# Antibody substitutions against a GNAT family acetyltransferase

The target is a GNAT family N-acetyltransferase from a Bacteroidota bacterium. The site is mostly β-strand, with adjoining loops, and mixes charged and hydrophobic side chains.

Target sequence: MLSKFQNEEAIANQIMDNYLYFLLRSSSNLGYLSVKAEDQHLFISKVYVKADARGRGYGKTLIEKAISVAKEHNLHSLRLTVYKYNLDTIAAYEKMGFIKNREVVADIGNGYVMDDYEMIHLLD

Starting antibody Fv: VH: EVQLVESGGGLVQPGGSLRLSCAASGFTVSRYAIHWVRQAPGKGLEWVGALYPGGATRYNSNLKSRFTISRDTSKNTVYLQMNSLRAEDTAVYYCARSLDTTSQGDLGYWGQGTLVTVSS VL: DIQMTQSPSSLSASVGDRVTITCRASESIQIALSWYQQKPGKAPKLLIYNAKILQSGVPSRFSGSGSGTDFTLTISSLQPEDFATYYCKQDYSTRSTFGQGTKVEIK

Modelled complex:
């Protein structure tokens, strides 16, 4: 079941906004990558790996695909947002060359706002 | 073509109120972060506040009790409500849009500004 | 709130000069810094974001550098259209702040 931000309506809205989806496959679907190419950066909306496939480097593989897509589009950086208390995810992205660049505000519904970090990976 | 047009400026007495409008065209206002920035005559730029796509707002700490940012998506317009105006609020007020739908603070597009004068 | 201090407050330079403007943050802002140019009577124009990424349409004589607390805007060869006031802005915090500005005048 998708969250509010990734439910059927949210995915349909992202397709209308020209988001690109890439499947990670072997004999089965292992995960996916969702990105949007903006004028000068690639926004990473989702990096998902099935629970039973985690810990095998597939997250890094999806990020390497995102870097490839950004270079094909002559973009200068990759950007994503992470909930600031998701420390394991932040650490994993830091190992892949992302930095915590700024605080951002995410509206999560019902009048609540979560504090996210924007994480950025500059491309040369 | 992306455009932002401010309006609603003018002369107002101290203690008064004024609502500025930022009419947007070429994009949907609720999909971008929209900021207000002001500049007193002969002075530098001062950030006033921002309205984010999800509806959250942030304000300059010195202004938050008197200023409110809102939007009307049916008119594709963002507003700055200014209350209890003081002489030091005299400035040109700009609205500005973020570079794209996923960034929040890099102000790639600006209106031409509207002058607010607070004077007896 | 994060304070941004620019130096110098103003400078005079000749066409062709290399011009350097600095901006210092009161605490680390990583690379969450942008530079703006403003000519008299005009709205500001974004030049550089994320400390060093040149905005589309901005001439390559403009460059940015720095991270953390110390940042530099450089104009490698000043042109007549470059005299203006330059501002840095931090967006590390959701409460943005501008530097006080640097006025560049041509001798």
């Amino acid at each position: 079941m998708l969250s509010k931000f990734q439910n059927e309506e949210a995915i349909a809205n992202q397709i209308m906004d020209n988001y690109l989806y890439f499947l990670l496959r072997s004999s089965s679907n292992l995960g996916y990558l969702s990105v949007k190419a903006e004028d000068q950066h690639l926004f990473i909306s989702k990096v998902y790996v099935k629970a039973d496939a985690r810990g095998r480097g597939y997250g890094k593989t999806l990020i390497e695909k995102a870097i490839s897509v950004a270079k094909e589009h002559n973009l200068h950086s990759l950007r994503l947002t992470v909930y600031k208390y998701n420390l394991d995810t932040i650490a994993a992205y830091e190992k892949m060359g992302f930095i915590k660049n700024r605080e951002v505000v995410a509206d999560i519904g019902n009048g609540y706002v979560m504090d996210d970090y924007e994480m950025i990976h500059l491309l040369d | 073509e992306v455009q932002l047009v401010e309006s609603g400026g003018g002369l107002v007495q101290p203690g008064g109120s004024l609502r500025l409008s930022c009419a947007a065209s070429g994009f949907t206002v609720s999909r971008y972060a929209i900021h207000w920035v002001r500049q007193a005559p002969g002075k530098g730029l001062e950030w006033v506040g921002a309205l984010y796509p999800g509806g959250a707002t942030r304000y300059n700490s010195n202004l938050k009790s008197r200023f409110t940012i809102s939007r009307d998506t049916s008119k594709n317009t963002v507003y700055l409500q200014m209350n209890s105006l003081r002489a030091e609020d005299t400035a040109v007020y700009y609205c500005a849009r973020s570079l794209d739908t996923t960034s929040q603070g890099d102000l790639g597009y600006w209106g031409q500004g509207t002058l607010v004068t607070v004077s007896s | 709130d994060i304070q941004m201090t620019q130096s110098p407050s103003s400078l005079s330079a000749s066409v062709g000069d290399r011009v350097t403007i600095t901006c210092r943050a009161s605490e680390s802002i990583q690379i969450a810094l942008s530079w703006y140019q403003q000519k008299p009577g005009k709205a500001p124009k974004l030049l550089i974001y994320n400390a060093k990424i040149l905005q589309s349409g901005v001439p390559s004589r403009f460059s940015g550098s720095g991270s953390g607390t110390d940042f530099t805007l450089t104009i490698s060869s000043l042109q007549p259209e470059d005299f203006a006031t330059y501002y840095c802005k931090q967006d590390y915090s959701t409460r943005s702040t501008f530097g006080q500005g640097t006025k560049v005048e041509i001798k």

All structures and outcomes here are computed, with binding judged from modelled interfaces rather than measured. Numbering is sequential along each chain. Antibody residues carry VH or VL, and all others belong to the target. The parent sequence is the best design so far.

## Step 1

Should we expect VH aspartate 106 to glutamate, with VL alanine 32 to serine, to change binding? Yes, the prediction improves, and both substitutions carry forward.

In CDR-H3, VH Asp106 pairs with Arg102, whereas the longer glutamate pairs with Arg79, which VH Ser103 now also hydrogen-bonds. VL Ser32, in CDR-L1, keeps alanine's packing on Asn101 but loses its backbone hydrogen bond and its contact with Arg102. The acid's reach may help, though neither substitution is tested alone.

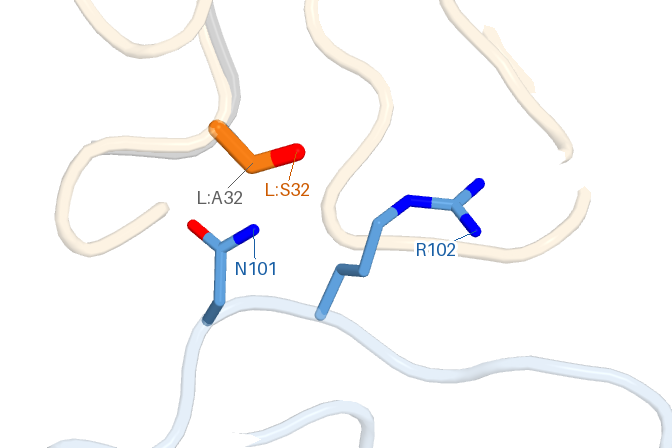
VL alanine 32 to serine near Asn101 and Arg102, with the old side chain gray, the new one orange and target residues blue. These views use one predicted model apiece and draw its polar contacts as dashes; the discussion ignores those that don't recur across predictions.

## Step 2

Does VL aspartate 91 to glutamate, with VL serine 93 to lysine, outperform the parent sequence? Yes, it is predicted to bind better, and both are kept.

These CDR-L3 positions face oppositely charged neighbours. VL Glu91 replaces a backbone hydrogen bond to Arg102 with packing and a salt bridge. VL Ser93 only grazes Glu103, while lysine lies against it and pairs with its charge. Longer, complementary side chains plausibly explain the gain.

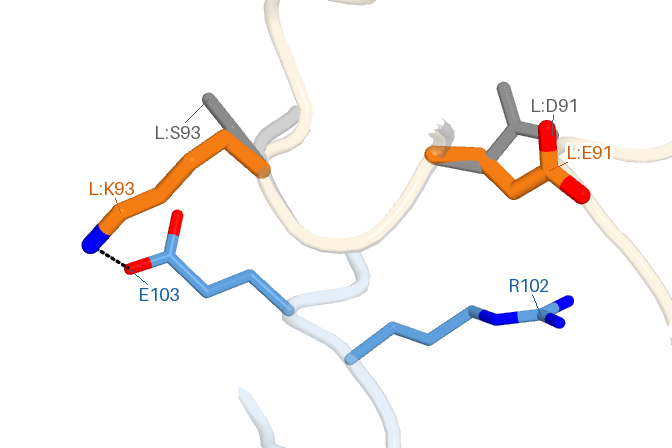
VL aspartate 91 to glutamate and serine 93 to lysine, with Arg102 and Glu103.

## Step 3

Is VL tyrosine 92 to phenylalanine, with VL lysine 93 to serine, beneficial, detrimental or neutral? Strongly detrimental in the model, so the parent sequence stays.

VL Phe92 preserves tyrosine's packing on Asn101 and Arg102 and its backbone hydrogen bond with Glu103. VL Ser93 gives up the salt bridge to Glu103, making it the likelier cause. The distant bridge from VH Arg31 to Asp17 also disappears.

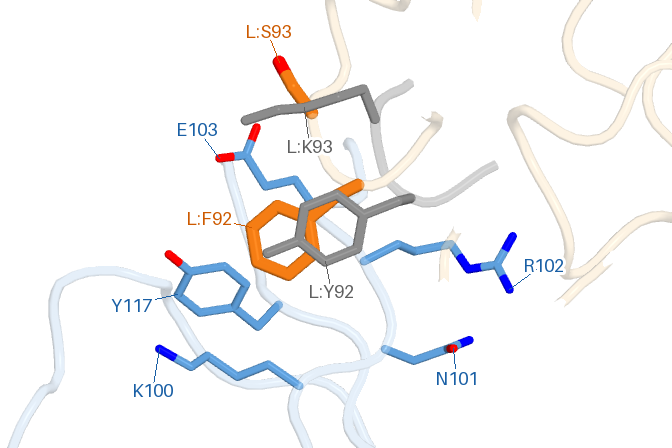
VL tyrosine 92 to phenylalanine and lysine 93 to serine, near Asn101, Arg102 and Glu103.

## Step 4

Will VL isoleucine 29 to aspartate, with VL tyrosine 49 to arginine, leave binding intact? No, predicted binding is far worse, and both are dropped.

In the parent sequence, VL Ile29 of CDR-L1 only brushes Asn101, and framework VL Tyr49 hydrogen-bonds to Gln40. The variant cannot be placed reliably on the target, so its contacts offer no explanation. Position 29 often points inward to support its loop, where a charge could be disruptive.

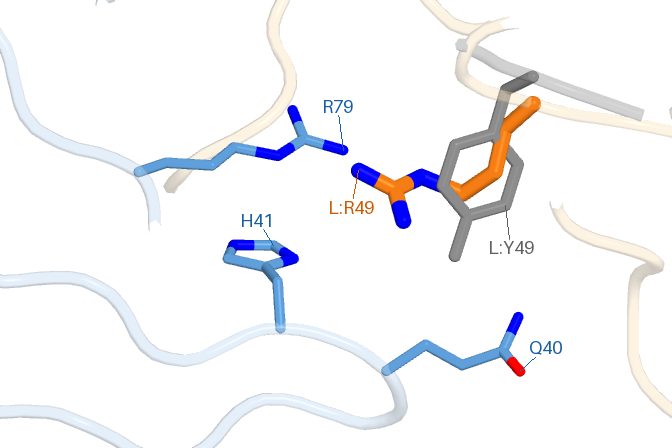
VL tyrosine 49 to arginine, overlaid on the parent's pose near Gln40, His41 and Arg79.

## Step 5

Does VH glycine 105 to serine, with VL serine 32 to alanine, outperform the parent sequence? Yes, the model favors it, and it becomes the parent sequence.

VH Gly105 has no consistent contact, and serine only skims Arg102. VL Ala32 sheds serine's side-chain hydrogen bonds to Asn101 and Arg102, keeping a backbone bond to the former and packing on the latter. These contacts do not explain the gain, though replacing glycine may steady CDR-H3.

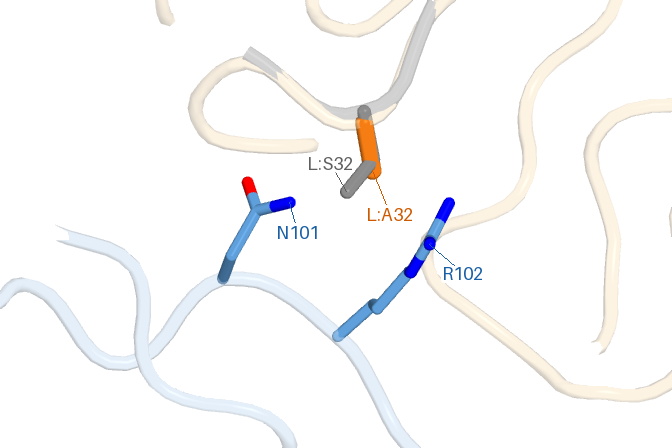
VL serine 32 to alanine, beside Asn101 and Arg102.

## Step 6

How would you label VH arginine 31 to serine, with VH glutamate 106 to arginine: beneficial, detrimental or neutral? Detrimental by a wide predicted margin, and neither is kept.

VH Ser31, in CDR-H1, loses the salt bridge to Asp17. VH Glu106 bridges both Arg79 and Arg102 in the parent sequence, and arginine puts a positive charge beside them instead. A new bridge to Glu118 apparently cannot offset these changes.

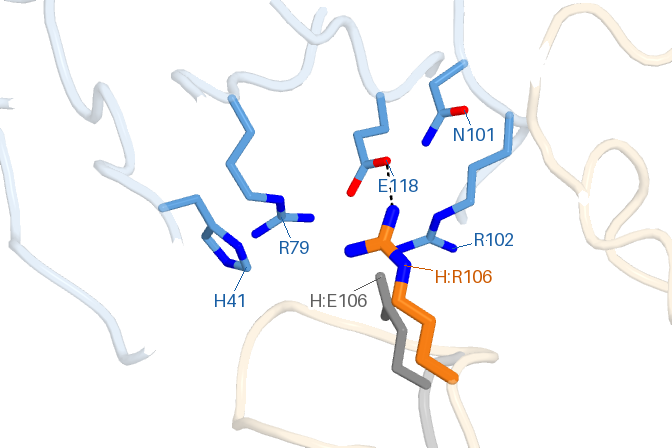
VH glutamate 106 to arginine, near Arg79, Arg102 and Glu118.

## Step 7

Should we expect VH glutamate 106 to aspartate, with VL glutamate 91 to aspartate, to change binding? Yes, for the worse in the prediction, so both glutamates stay.

Each acid keeps its charge but is one methylene shorter. VH Asp106 holds Arg102 and loses Arg79, while VL Asp91 rests against Arg102 without a salt bridge. Reach therefore seems to matter as well as charge.

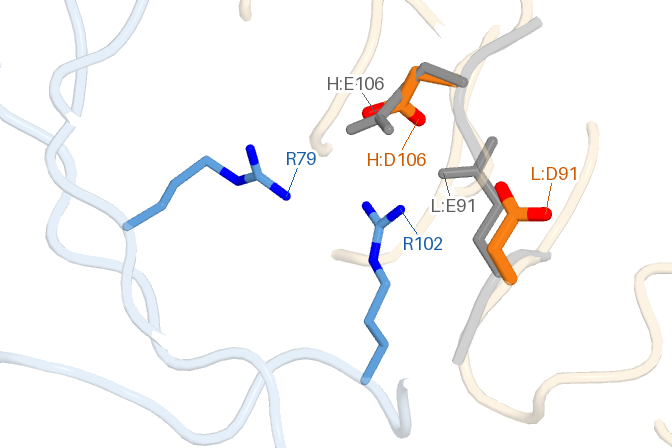
VH glutamate 106 and VL glutamate 91, each to aspartate, with Arg79 and Arg102.

## Step 8

Does VH tyrosine 52 to glutamate, with VL tyrosine 92 to asparagine, outperform the parent sequence? No, it is predicted to underperform and is set aside.

VH Glu52, in CDR-H2, loses the ring's packing on Val105, and VH Arg58 and VH Gln104 let go of that valine too. VL Asn92 keeps the backbone bond with Glu103 but trades packing on Asn101 and Arg102 for a hydrogen bond to Asn101's backbone. Losing either ring could be responsible.

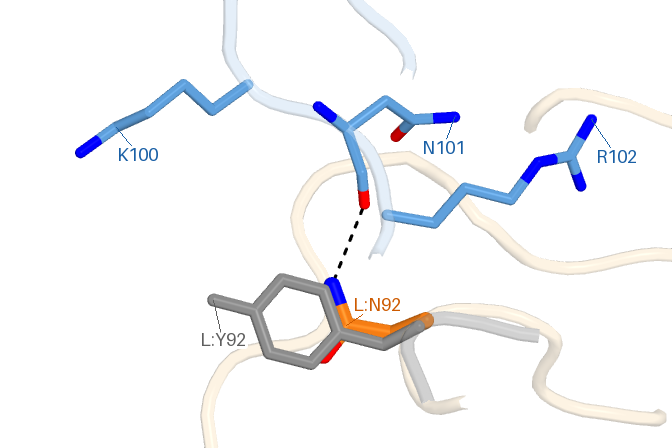
VL tyrosine 92 to asparagine, near Lys100, Asn101 and Arg102.

## Step 9

Is VH glutamine 104 to leucine, with VL lysine 52 to histidine, beneficial, detrimental or neutral? Its computed effect is strongly detrimental, and the parent sequence stands.

VH Gln104 lies against Val104 and Val105 and hydrogen-bonds to the latter's backbone. Leucine cannot make that side-chain bond, and it leaves both valines, merely grazing Arg102. VL His52, in CDR-L2, packs on Leu122, which lysine hardly touches, so suspicion falls on the lost glutamine.

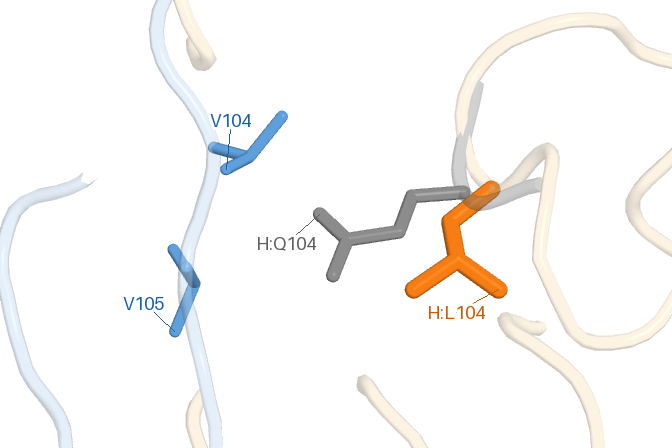
VH glutamine 104 to leucine, with Val104 and Val105.

## Step 10

Will VH alanine 56 to lysine, with VL asparagine 50 to isoleucine, leave binding intact? Yes, the prediction is about the same, so the parent sequence is retained.

VH Lys56, in CDR-H2, turns a glancing contact with Val105 into packing. VL Ile50, in CDR-L2, rests on Ile120 as asparagine does, but VL Ile31 loses its contact there. Small gains and losses may cancel.

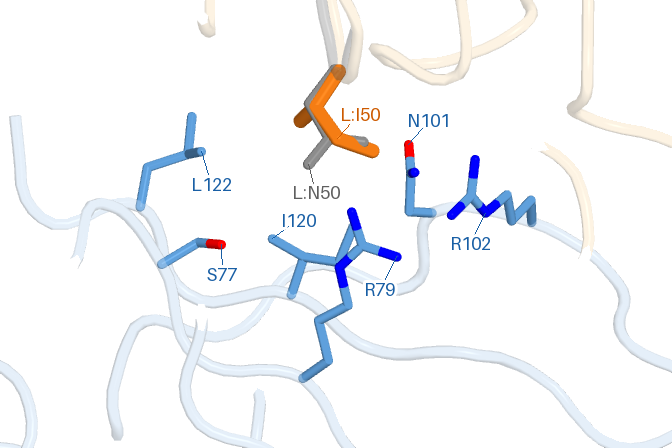
VL asparagine 50 to isoleucine, near Arg79, Ile120 and Leu122.

## Step 11

Does VH arginine 31 to asparagine, with VH threonine 102 to arginine, outperform the parent sequence? No, it falls far short in the model and is discarded.

VH Asn31 loses the bridge to Asp17. VH Thr102 hydrogen-bonds to Glu38 and His41 and packs on Glu38 and Phe43. Arginine keeps the packing, pairs with Glu38 and bonds to Tyr19, but loses His41. Hydrogen bonds from other residues to Lys36, Asp39 and Gln40 also vanish, suggesting that its bulk unsettles this patch, although either substitution could be costly.

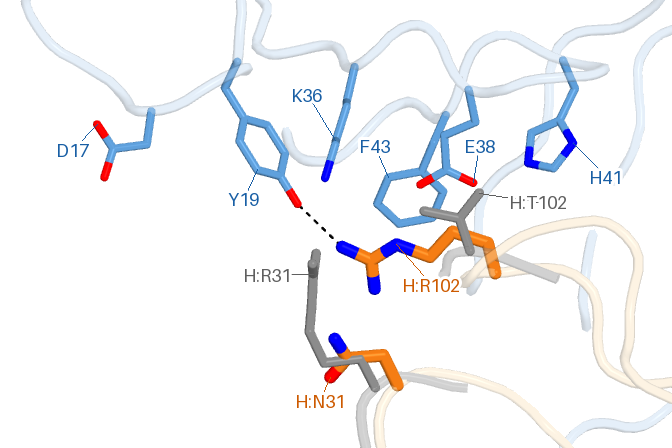
VH threonine 102 to arginine and arginine 31 to asparagine, with Asp17, Tyr19, Glu38, His41 and Phe43.

## Step 12

Which label fits VH glycine 54 to arginine, with VH arginine 58 to asparagine: beneficial, detrimental or neutral? Neutral, as predicted, and neither carries forward.

In CDR-H2, VH Arg54 packs on Asp107, which glycine scarcely meets, but forms no salt bridge. VH Asn58 gives up arginine's packing on Val105. Either both contacts are minor or they offset each other.

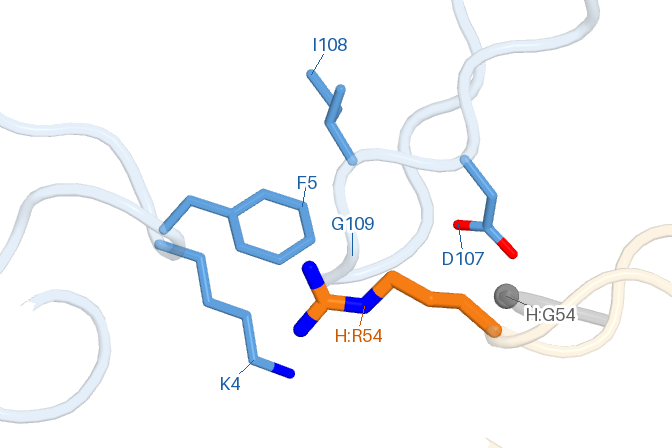
VH glycine 54 to arginine, near Asp107, Ile108 and Gly109.

## Step 13

Should we expect VH aspartate 100 to leucine, with VL isoleucine 53 to glycine, to change binding? Yes, predicted binding drops sharply, and the parent sequence stays.

VH Leu100 still packs on Glu38 and removes a like-charge pairing, but neighbouring VH Thr101 loses its hydrogen bond to Lys36. VL Gly53 forfeits isoleucine's packing on Gln40 and His76. Lost packing or a disturbed CDR-H3 may outweigh any relief from repulsion.

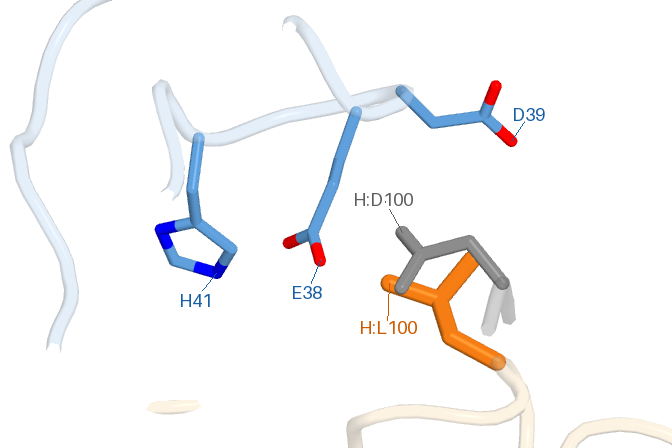
VH aspartate 100 to leucine, near Glu38, Asp39 and His41.

## Step 14

Does VL tyrosine 49 to histidine, with VL tyrosine 92 to phenylalanine, outperform the parent sequence? No, they are predicted to perform alike, and nothing is adopted.

VL His49 preserves the hydrogen bond to Gln40, and VL Phe92 preserves tyrosine's contacts with Asn101, Arg102 and Glu103. The hydroxyl at VL 92 looks dispensable, which strengthens the case that losing lysine drives step 3.

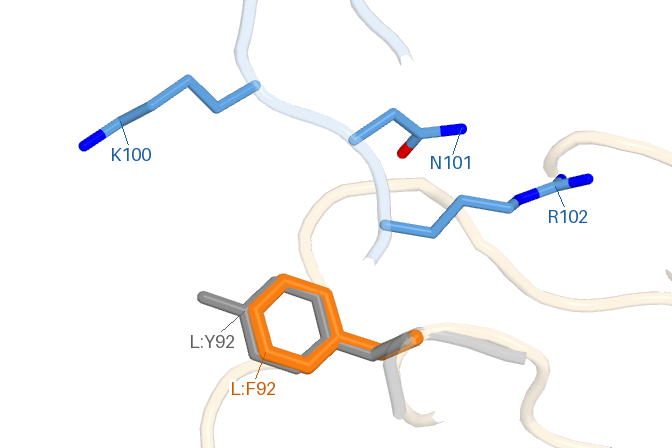
VL tyrosine 92 to phenylalanine, near Lys100, Asn101 and Arg102.

## Step 15

Is VH tyrosine 52 to phenylalanine, with VH glycine 54 to arginine, beneficial, detrimental or neutral? Neutral in the model, leaving the parent sequence in place.

VH Phe52 packs on Val105 as tyrosine does, so a ring seems sufficient. VH Arg54 packs on Asp107 and Ile108 and makes a backbone hydrogen bond to Asp107. As in step 12, extra contact here brings no evident advantage.

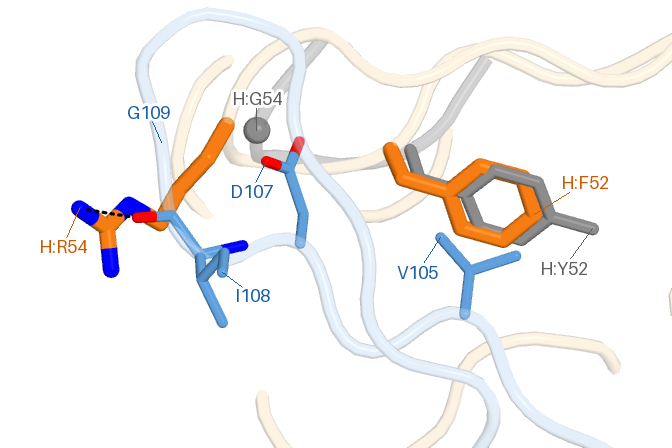
VH glycine 54 to arginine and tyrosine 52 to phenylalanine, with Val105, Asp107 and Ile108.

## Step 16

Will VH tyrosine 52 to glutamate, with VL tyrosine 92 to glycine, leave binding intact? No, the predicted loss is large, and both are dropped.

VH Glu52 again leaves Val105. VL Gly92 loses both the ring's packing and the backbone bond with Glu103. This variant differs from step 8 only at VL 92, so glycine accounts for the steeper fall, perhaps because it offers no side chain and loosens CDR-L3.

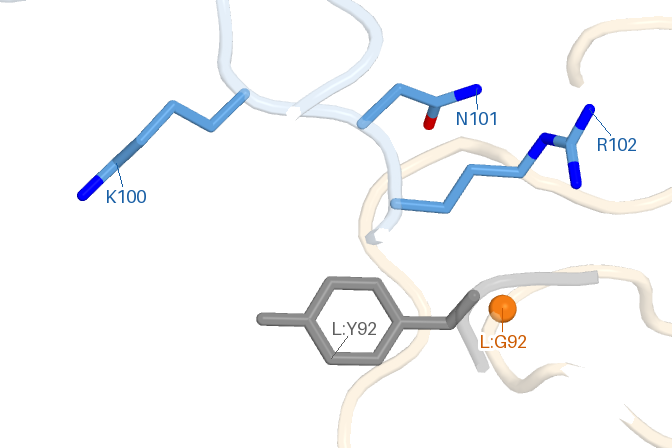
VL tyrosine 92 to glycine, near Lys100, Asn101 and Arg102.

## What this target wants from a binder

The best design comes from step 5 and is predicted to bind far better than the start, with a confidently modelled interface. It carries VH glycine 105 to serine, VH aspartate 106 to glutamate, VL aspartate 91 to glutamate and VL serine 93 to lysine.

Final sequence: VH: EVQLVESGGGLVQPGGSLRLSCAASGFTVSRYAIHWVRQAPGKGLEWVGALYPGGATRYNSNLKSRFTISRDTSKNTVYLQMNSLRAEDTAVYYCARSLDTTSQSELGYWGQGTLVTVSS VL: DIQMTQSPSSLSASVGDRVTITCRASESIQIALSWYQQKPGKAPKLLIYNAKILQSGVPSRFSGSGSGTDFTLTISSLQPEDFATYYCKQEYKTRSTFGQGTKVEIK

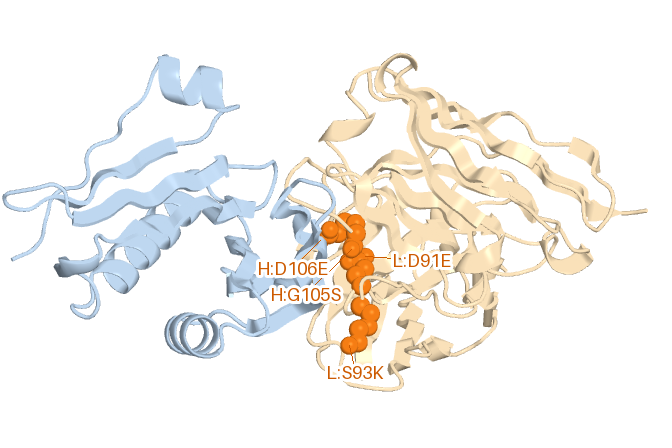
The final complex, with the target pale blue, the antibody pale orange and side chains that differ from the start as orange spheres.

The predictions favor long, complementary charges: glutamates at VH 106 and VL 91 for Arg79 and Arg102, and lysine at VL 93 for Glu103. They favor aromatic rings at VL 92 against Asn101 and Arg102 and at VH 52 against Val105, with glutamine at VH 104 bonding to the target's backbone.

The favored design also keeps VH Arg31 for Asp17, compact VH Thr102 by His41, a hydrogen-bonding ring at VL 49 for Gln40, VL Ile53 on His76, and VL Ile31 on Ile99, Ile120 and Leu122. Because substitutions come in pairs, most single-position preferences remain inferences.

The predictions argue against shortened acids, a positive charge facing the target's arginines, and glycine in place of a packing side chain. An added salt bridge or contact is no guarantee of a predicted gain, especially when established contacts are lost with it.